Designing a minibinder against an integration host factor-like domain

A tryptophan, set among helices bearing arginines, serines and aliphatic side chains, is the most distinctive residue of this site. The target is an integration host factor-like helix-two turn-helix domain-containing protein from Peterkaempfera, possibly just one domain of it.

Target sequence: MTRRNSWETGTSGGAAVHPHIRAELLSEVSTDGVIGLTRVLRAAGRGDQDAAQMPVAALLRALPGMGSLTAHELLRSAHIREDQQVRDLDAYQWGPLLQIMSRLSRAPYGIR

The starting binder has 64 residues and meets the target with two helices: SEAEEAYMRRIRRNLAKIFKNFAKSSGGGDKDAEREYKSILRDLYEAGKRAFRRAMRRKKAAAQ

Computed backbone of the complex, before any changes:
């Protein structure tokens, strides 16, 4: 073994974001659109720490056909910061986020 | 409370729209998928209730 490919040292990964799990969560959104996004949000609410730590902006931008400017404008409308994680959503942001998702659940973002 | 009930009605309305659009786009032929999706939306409804109640607790604590 020429380099460390696993982190079995004294510094464990704990509840830190894992790159391959993050990629899988984003893939649910890019594959299934708003439906995939609802699954990620449910996982976060059930205590999945990788889902809970996902930036909301990253999830929105993973939606099929979502442009970066459109995502920015949607985040602004719900008062969601670019770095805000799912676990940090206030009730007053949660409501508008679900309203945005209901609008996006029509084509092209509600793939399936 | 009236505030919670109003908040939860808005949450329910938006979740119902999401489900309706899912059922429409899937053609309605996959009952297992619809049942699973209803379960997901019920969990999000409960998550919204918890978020609202947390916000009310923080507001109360900050006022004291």
């Amino acid at each position: 073994m020429t380099r460390r490919n696993s982190w079995e040292t004294g510094t464990s990964g704990g509840a830190a974001v894992h790159p391959h799990i993050r990629a899988e969560l984003l893939s649910e959104v890019s594959t299934d659109g708003v439906i995939g996004l609802t699954r990620v949000l449910r996982a976060a609410g059930r205590g999945d720490q990788d889902a809970a730590q996902m930036p909301v902006a990253a999830l929105l931008r993973a939606l099929p056909g979502m442009g970066s400017l459109t995502a920015h404008e949607l985040l602004r409308s719900a008062h969601i910061r670019e770095d805000q994680q799912v676990r940090d959503l206030d009730a007053y942001q949660w409501g508008p986020l679900l309203q945005i998702m209901s609008r996006l659940s029509r084509a092209p973002y509600g793939i399936r | 409370s009236e505030a919670e009930e109003a908040y939860m009605r808005r949450i329910r309305r938006n979740l119902a729209k999401i489900f309706k659009n899912f059922a429409k786009s899937s053609g309605g032929g996959d009952k297992d998928a619809e049942r699973e999706y209803k379960s997901i939306l019920r969990d999000l409804y409960e998550a919204g209730k918890r978020a609202f109640r947390r916000a009310m607790r923080r507001k109360k604590a900050a006022a004291q």

All structures and binding outcomes here are computer predictions, not measurements. Each trial mutates the reference, meaning the best binder so far, and is compared with it.

1. What does L to Y at position 44, in the binder's second helix, do? Result: The variant scores below the reference. L44 sits against target T38, L41, R42 and W94. Tyrosine keeps these neighbours, reaches target L98 and hydrogen-bonds to the T38 backbone, but binder L15 loses L98 and other contacts shift. The larger ring may crowd the interface.

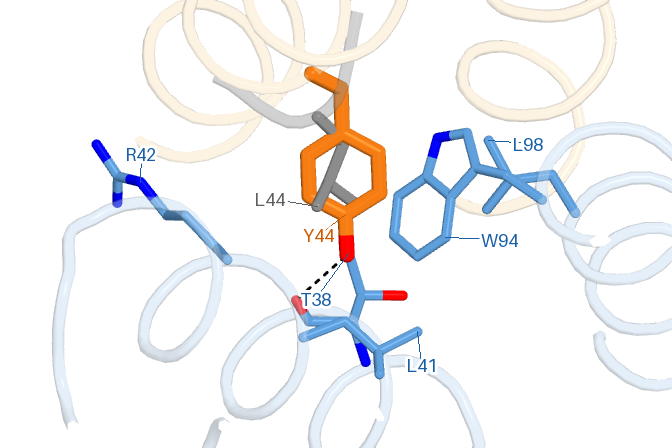
L to Y at position 44 near target T38, R42 and W94, with the old side chain gray, the new one orange and target residues blue. Dashes in these pictures mark polar contacts in a single prediction; the text counts only contacts that most of the models share.

2. How do N to D at position 14 and K to T at position 17, both in the first helix, fare? Result: They are predicted to boost binding and are carried forward. Both still touch target S102, although position 14 loses its hydrogen bond there. A less positive binder may suit this arginine-rich target, but neither mutation is tested alone.

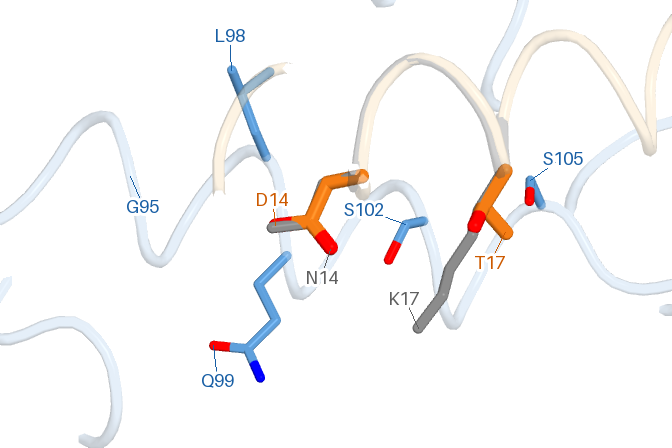
N to D at position 14 and K to T at position 17, near target L98, Q99 and S102.

3. What follows from N to H at position 21, L to K at position 44 and F to M at position 52? Result: The variant ranks far worse, and no reliable complex emerges. The original residues touch target S105, the W94 patch and A91, respectively. Placing lysine's charge between hydrophobic residues and target R42 is one plausible cause.

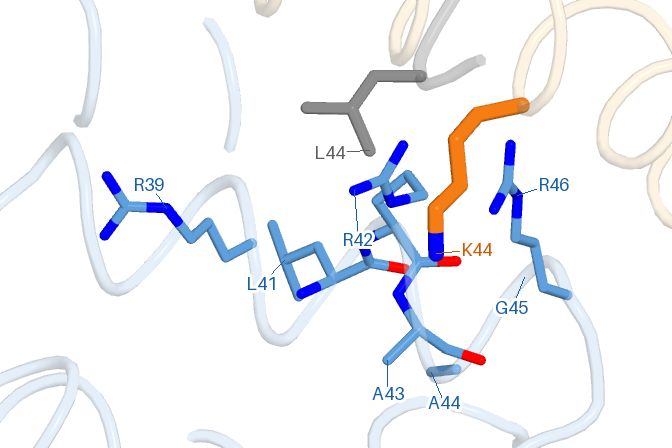
L to K at position 44, overlaid on the reference pose near target L41, R42 and R46.

4. What about I to F at positions 11 and 18, with A to E at position 55? Result: Together they are expected to reduce affinity sharply. The rings add contacts with target W94, V34 and T38, yet binder D14 and T17 leave S102, and N21 loses its hydrogen bond to S105. Their bulk may displace the first helix. E55 meets target Y92 but lies near the like-charged D90.

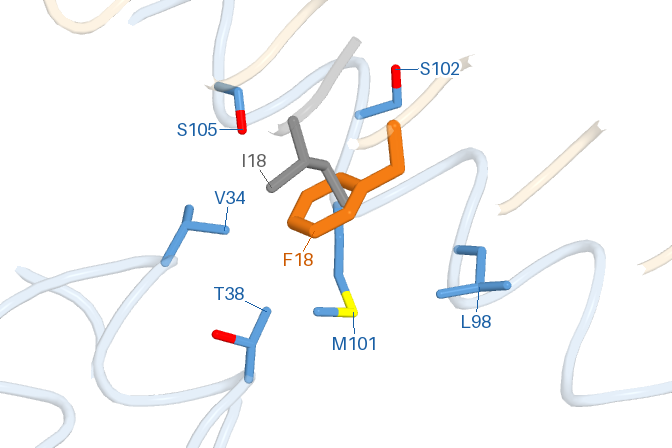
I to F at position 18, near target V34, T38, M101 and S102.

5. How does S to D at position 39 fare? Result: It is predicted to be tolerated, with essentially no change, so the reference stays. Either side chain only grazes target R42, and the new charge forms no salt bridge.

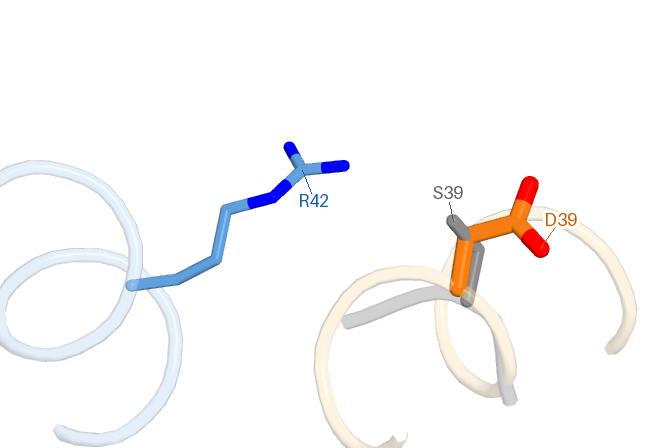
S to D at position 39, near target R42.

6. What is the effect of I to N at position 40? Result: The design scores far below the reference. Isoleucine lies against target T38, R39 and R42, whereas asparagine hydrogen-bonds to T38 and loses R39. Nonpolar contact, probably with the arginines' hydrocarbon stems, seems worth more than that bond.

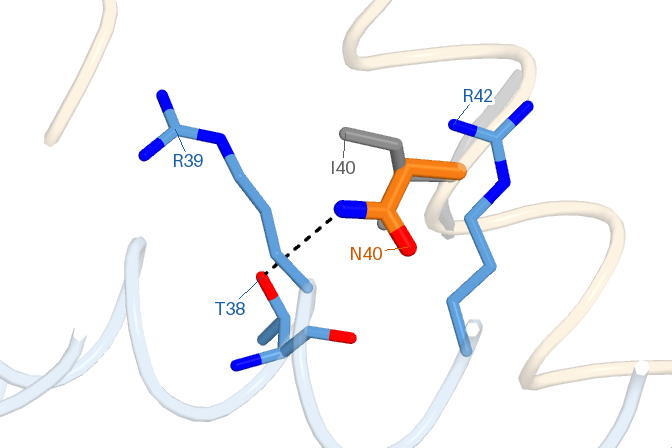
I to N at position 40, near target T38, R39 and R42.

7. What comes of F to M at position 22 with Y to F at position 45? Result: The pair ranks worse. Methionine still touches target I35, and position 45 has no lasting target contact either way. Nearby, binder Y37 loses target T38 and I40 loses R39, which new polar contacts with the arginines apparently fail to offset.

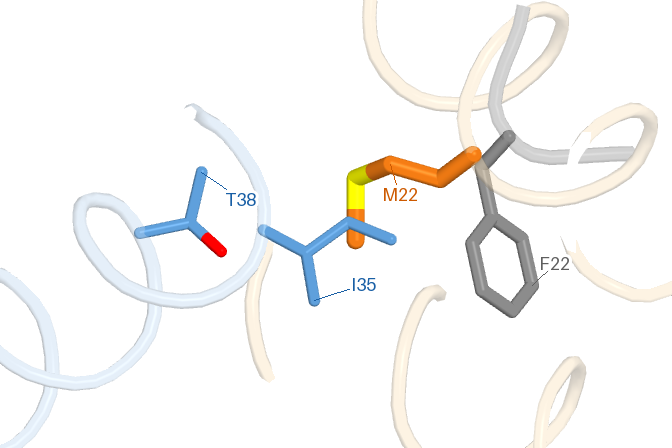
F to M at position 22, near target I35 and T38.

8. How does the binder take D to R at position 14, I to L at position 18 and I to E at position 40? Result: The set is predicted to diminish binding. R14 trades target S102 for a hydrogen bond to Q99, while L18 keeps M101 and S102. E40 forms a salt bridge with target R39, but both it and binder L41 lose T38, which may be part of the cost.

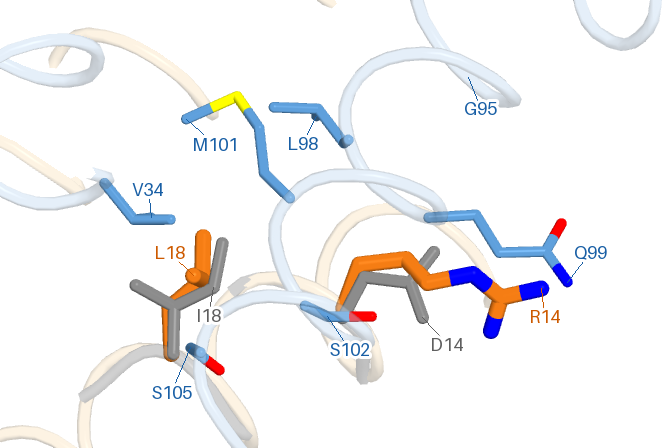
D to R at position 14 and I to L at position 18, near target Q99, M101 and S102.

9. What happens with F to M at position 22, Y to I at position 37 and L to Y at position 41? Result: This combination scores below the reference. M22 retains target I35, but binder positions 37 and 41, both formerly against T38, lose steady contact with the target. Binder E36 gains salt bridges to R39 and R42, evidently too little compensation.

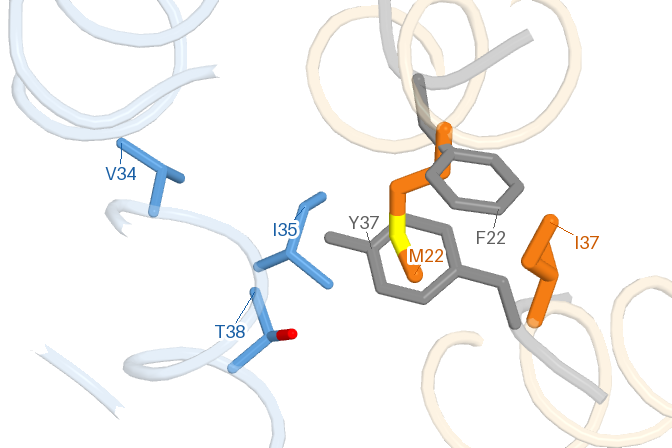
Y to I at position 37 and F to M at position 22, near target V34, I35 and T38.

10. What do Y to T at position 7, L to M at position 15 and F to Y at position 22 do? Result: They are predicted to be severely damaging, leaving the binder's placement uncertain. The originals touch target A91 and G95, L98, and I35, respectively. Threonine is probably too short for Y7's hydrogen bond to the A91 backbone, though any of the mutations could be responsible.

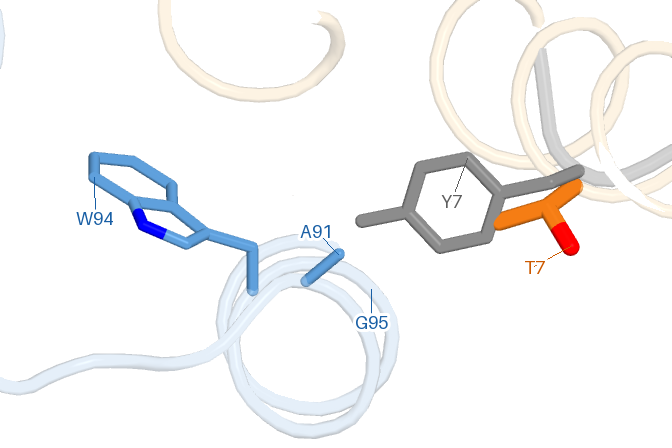
Y to T at position 7, near target A91, W94 and G95.

11. How about I to F at position 40 with L to M at position 44? Result: The design ranks much worse and has no dependable binding geometry. Both original residues rest on target T38 and R42. The replacements are also hydrophobic, so shape appears to matter here too.

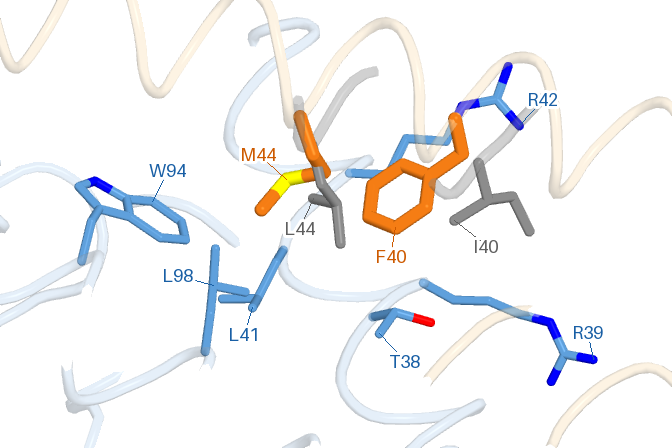
L to M at position 44 and I to F at position 40, near target T38, R42 and W94.

12. What follows from I to E at position 18 and F to Y at position 52? Result: A large drop in affinity is expected, and the complex cannot be modelled with confidence. I18 lies on target M101 and S102, where burying a carboxylate could be costly. The added hydroxyl at position 52, which borders target A91, may also contribute.

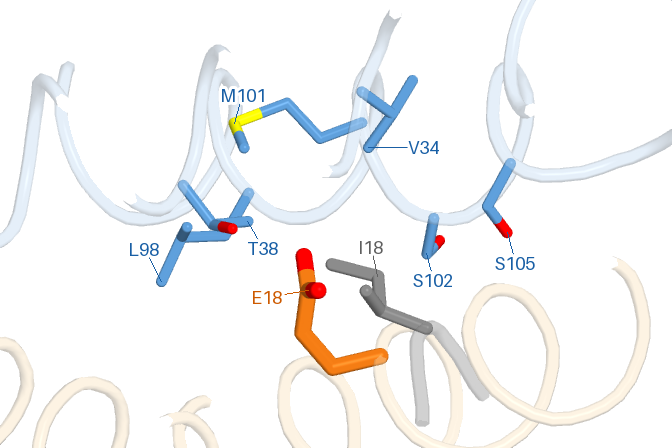
I to E at position 18, overlaid on the reference pose near target V34, M101 and S102.

13. What does M to Y at position 56 do? Result: It scores about level with the reference, which is kept. Methionine only brushes target Y92 and tyrosine finds no steady partner, so little seems to be at stake.

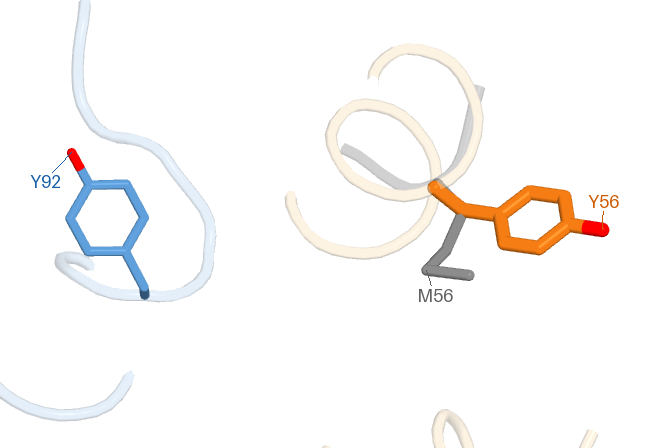
M to Y at position 56, near target Y92.

14. How does D to E at position 14 fare? Result: It is predicted to diminish binding. Glutamate keeps target L98, Q99 and S102 and adds a hydrogen bond to S102, but binder Y37 loses its hydrogen bond to T38 and binder L41 leaves that residue. With charge unchanged, the extra length may shift the binder.

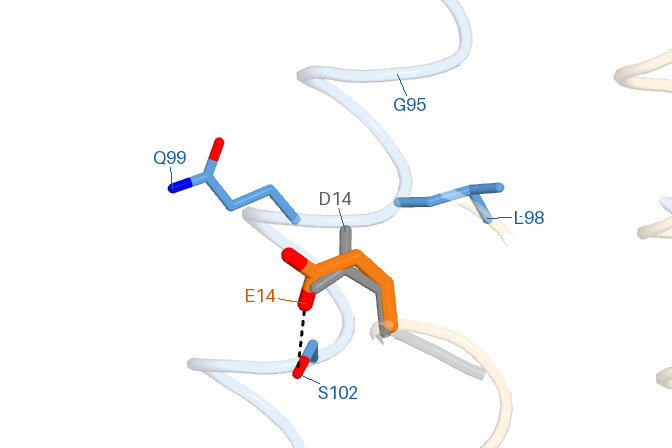
D to E at position 14, near target L98, Q99 and S102.

15. What comes of L to M at position 44 with F to I at position 52? Result: The variant falls far below the reference in score, without a trustworthy docked structure. The mutations alter side chains that meet target W94 and A91. Methionine at 44 recurs from trial 11, which casts suspicion on it without isolating it.

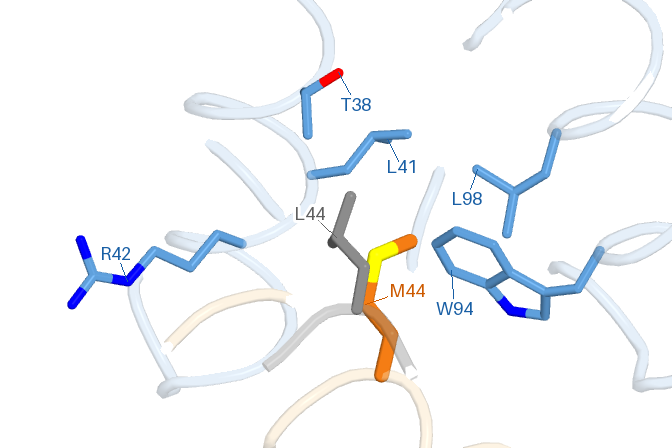
L to M at position 44, near target T38, L41, R42 and W94.

16. What is the effect of N to T at position 21? Result: It is expected to enhance affinity and joins the reference. Asparagine already hydrogen-bonds to target S105, and threonine bonds to its backbone as well. Binder T17 gains target R106 and I18 gains V34, suggesting that the shorter residue lets the helix settle closer.

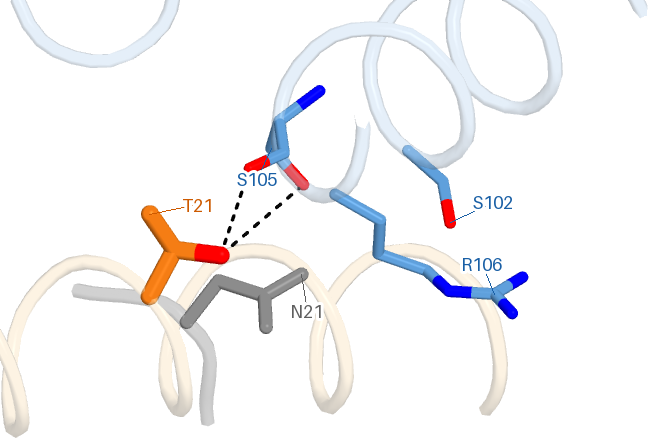
N to T at position 21, near target S102, S105 and R106.

17. What about L to G at position 15, I to N at position 40 and A to E at position 47? Result: The set ranks far worse, with no clear binding mode. Glycine removes the side chain touching target L98, and glutamate puts charge beside W94. The asparagine, heavily penalized alone in trial 6, may be cause enough.

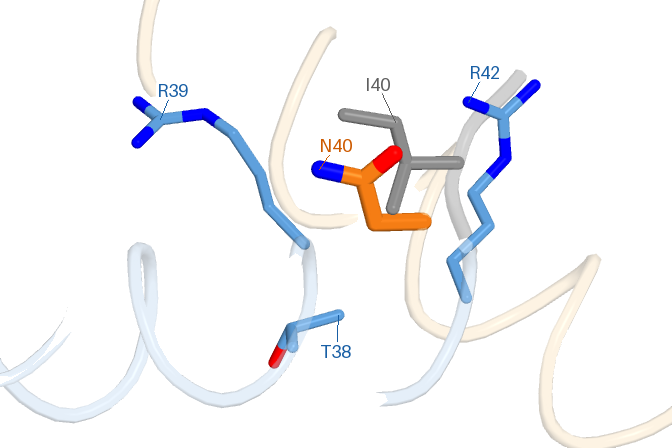
I to N at position 40, near target T38, R39 and R42.

18. How do Y to I at position 37, A to I at position 47 and A to E at position 55 fare? Result: They are predicted to be advantageous and are adopted. I37 keeps target I35 but gives up T38. I47 retains W94 and reaches G45, plausibly filling space that alanine leaves. E55 settles against target Y92, to which binder K59 now hydrogen-bonds, and binder E36 pairs with R39. Credit cannot be divided, and I37 and E55 each also appear in lower-ranked combinations.

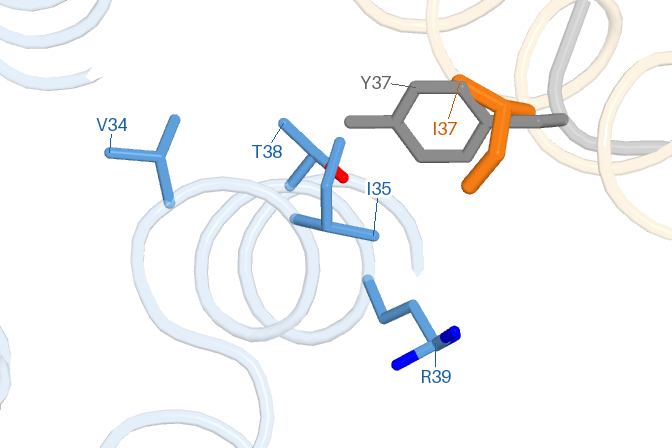
Y to I at position 37, near target V34, I35, T38 and R39.

The best design overall carries the mutations from trials 2, 16 and 18. It ranks far better than the start, and its interface is predicted with confidence.

Final sequence: SEAEEAYMRRIRRDLATIFKTFAKSSGGGDKDAEREIKSILRDLYEIGKRAFRREMRRKKAAAQ

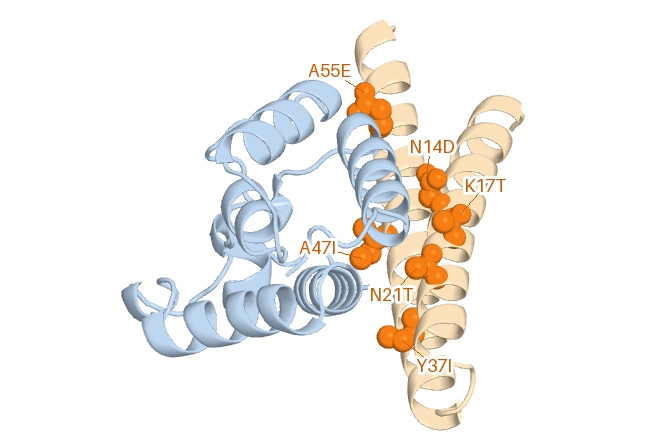
The final complex, with the target pale blue, the binder pale orange and side chains that differ from the start as orange spheres.

What does this target want from a binder? The predictions favor branched aliphatic side chains at the centre: binder I40 against target T38, R39 and R42, and L44 against T38, L41, R42 and W94. With less direct evidence, they favor isoleucine at binder position 47 beside W94, and keeping I11, L15, I18 and F22 over target L98, M101 and I35.

Along target S102 and S105, the predictions favor short polar residues, namely binder D14, T17 and T21, although T21's hydrogen bonds do not persist in the final model. At the margins, binder E36 and D43 pair with target R39 and R46, Y7 and F52 meet A91, and E55 and K59 meet Y92. Binder positions 39 and 56 tolerate the mutations tried.

The predictions argue against polar residues or bulky rings at the centre, and against lengthening position 14. A new hydrogen bond or salt bridge is no assurance of better predicted binding when it disturbs the surrounding packing.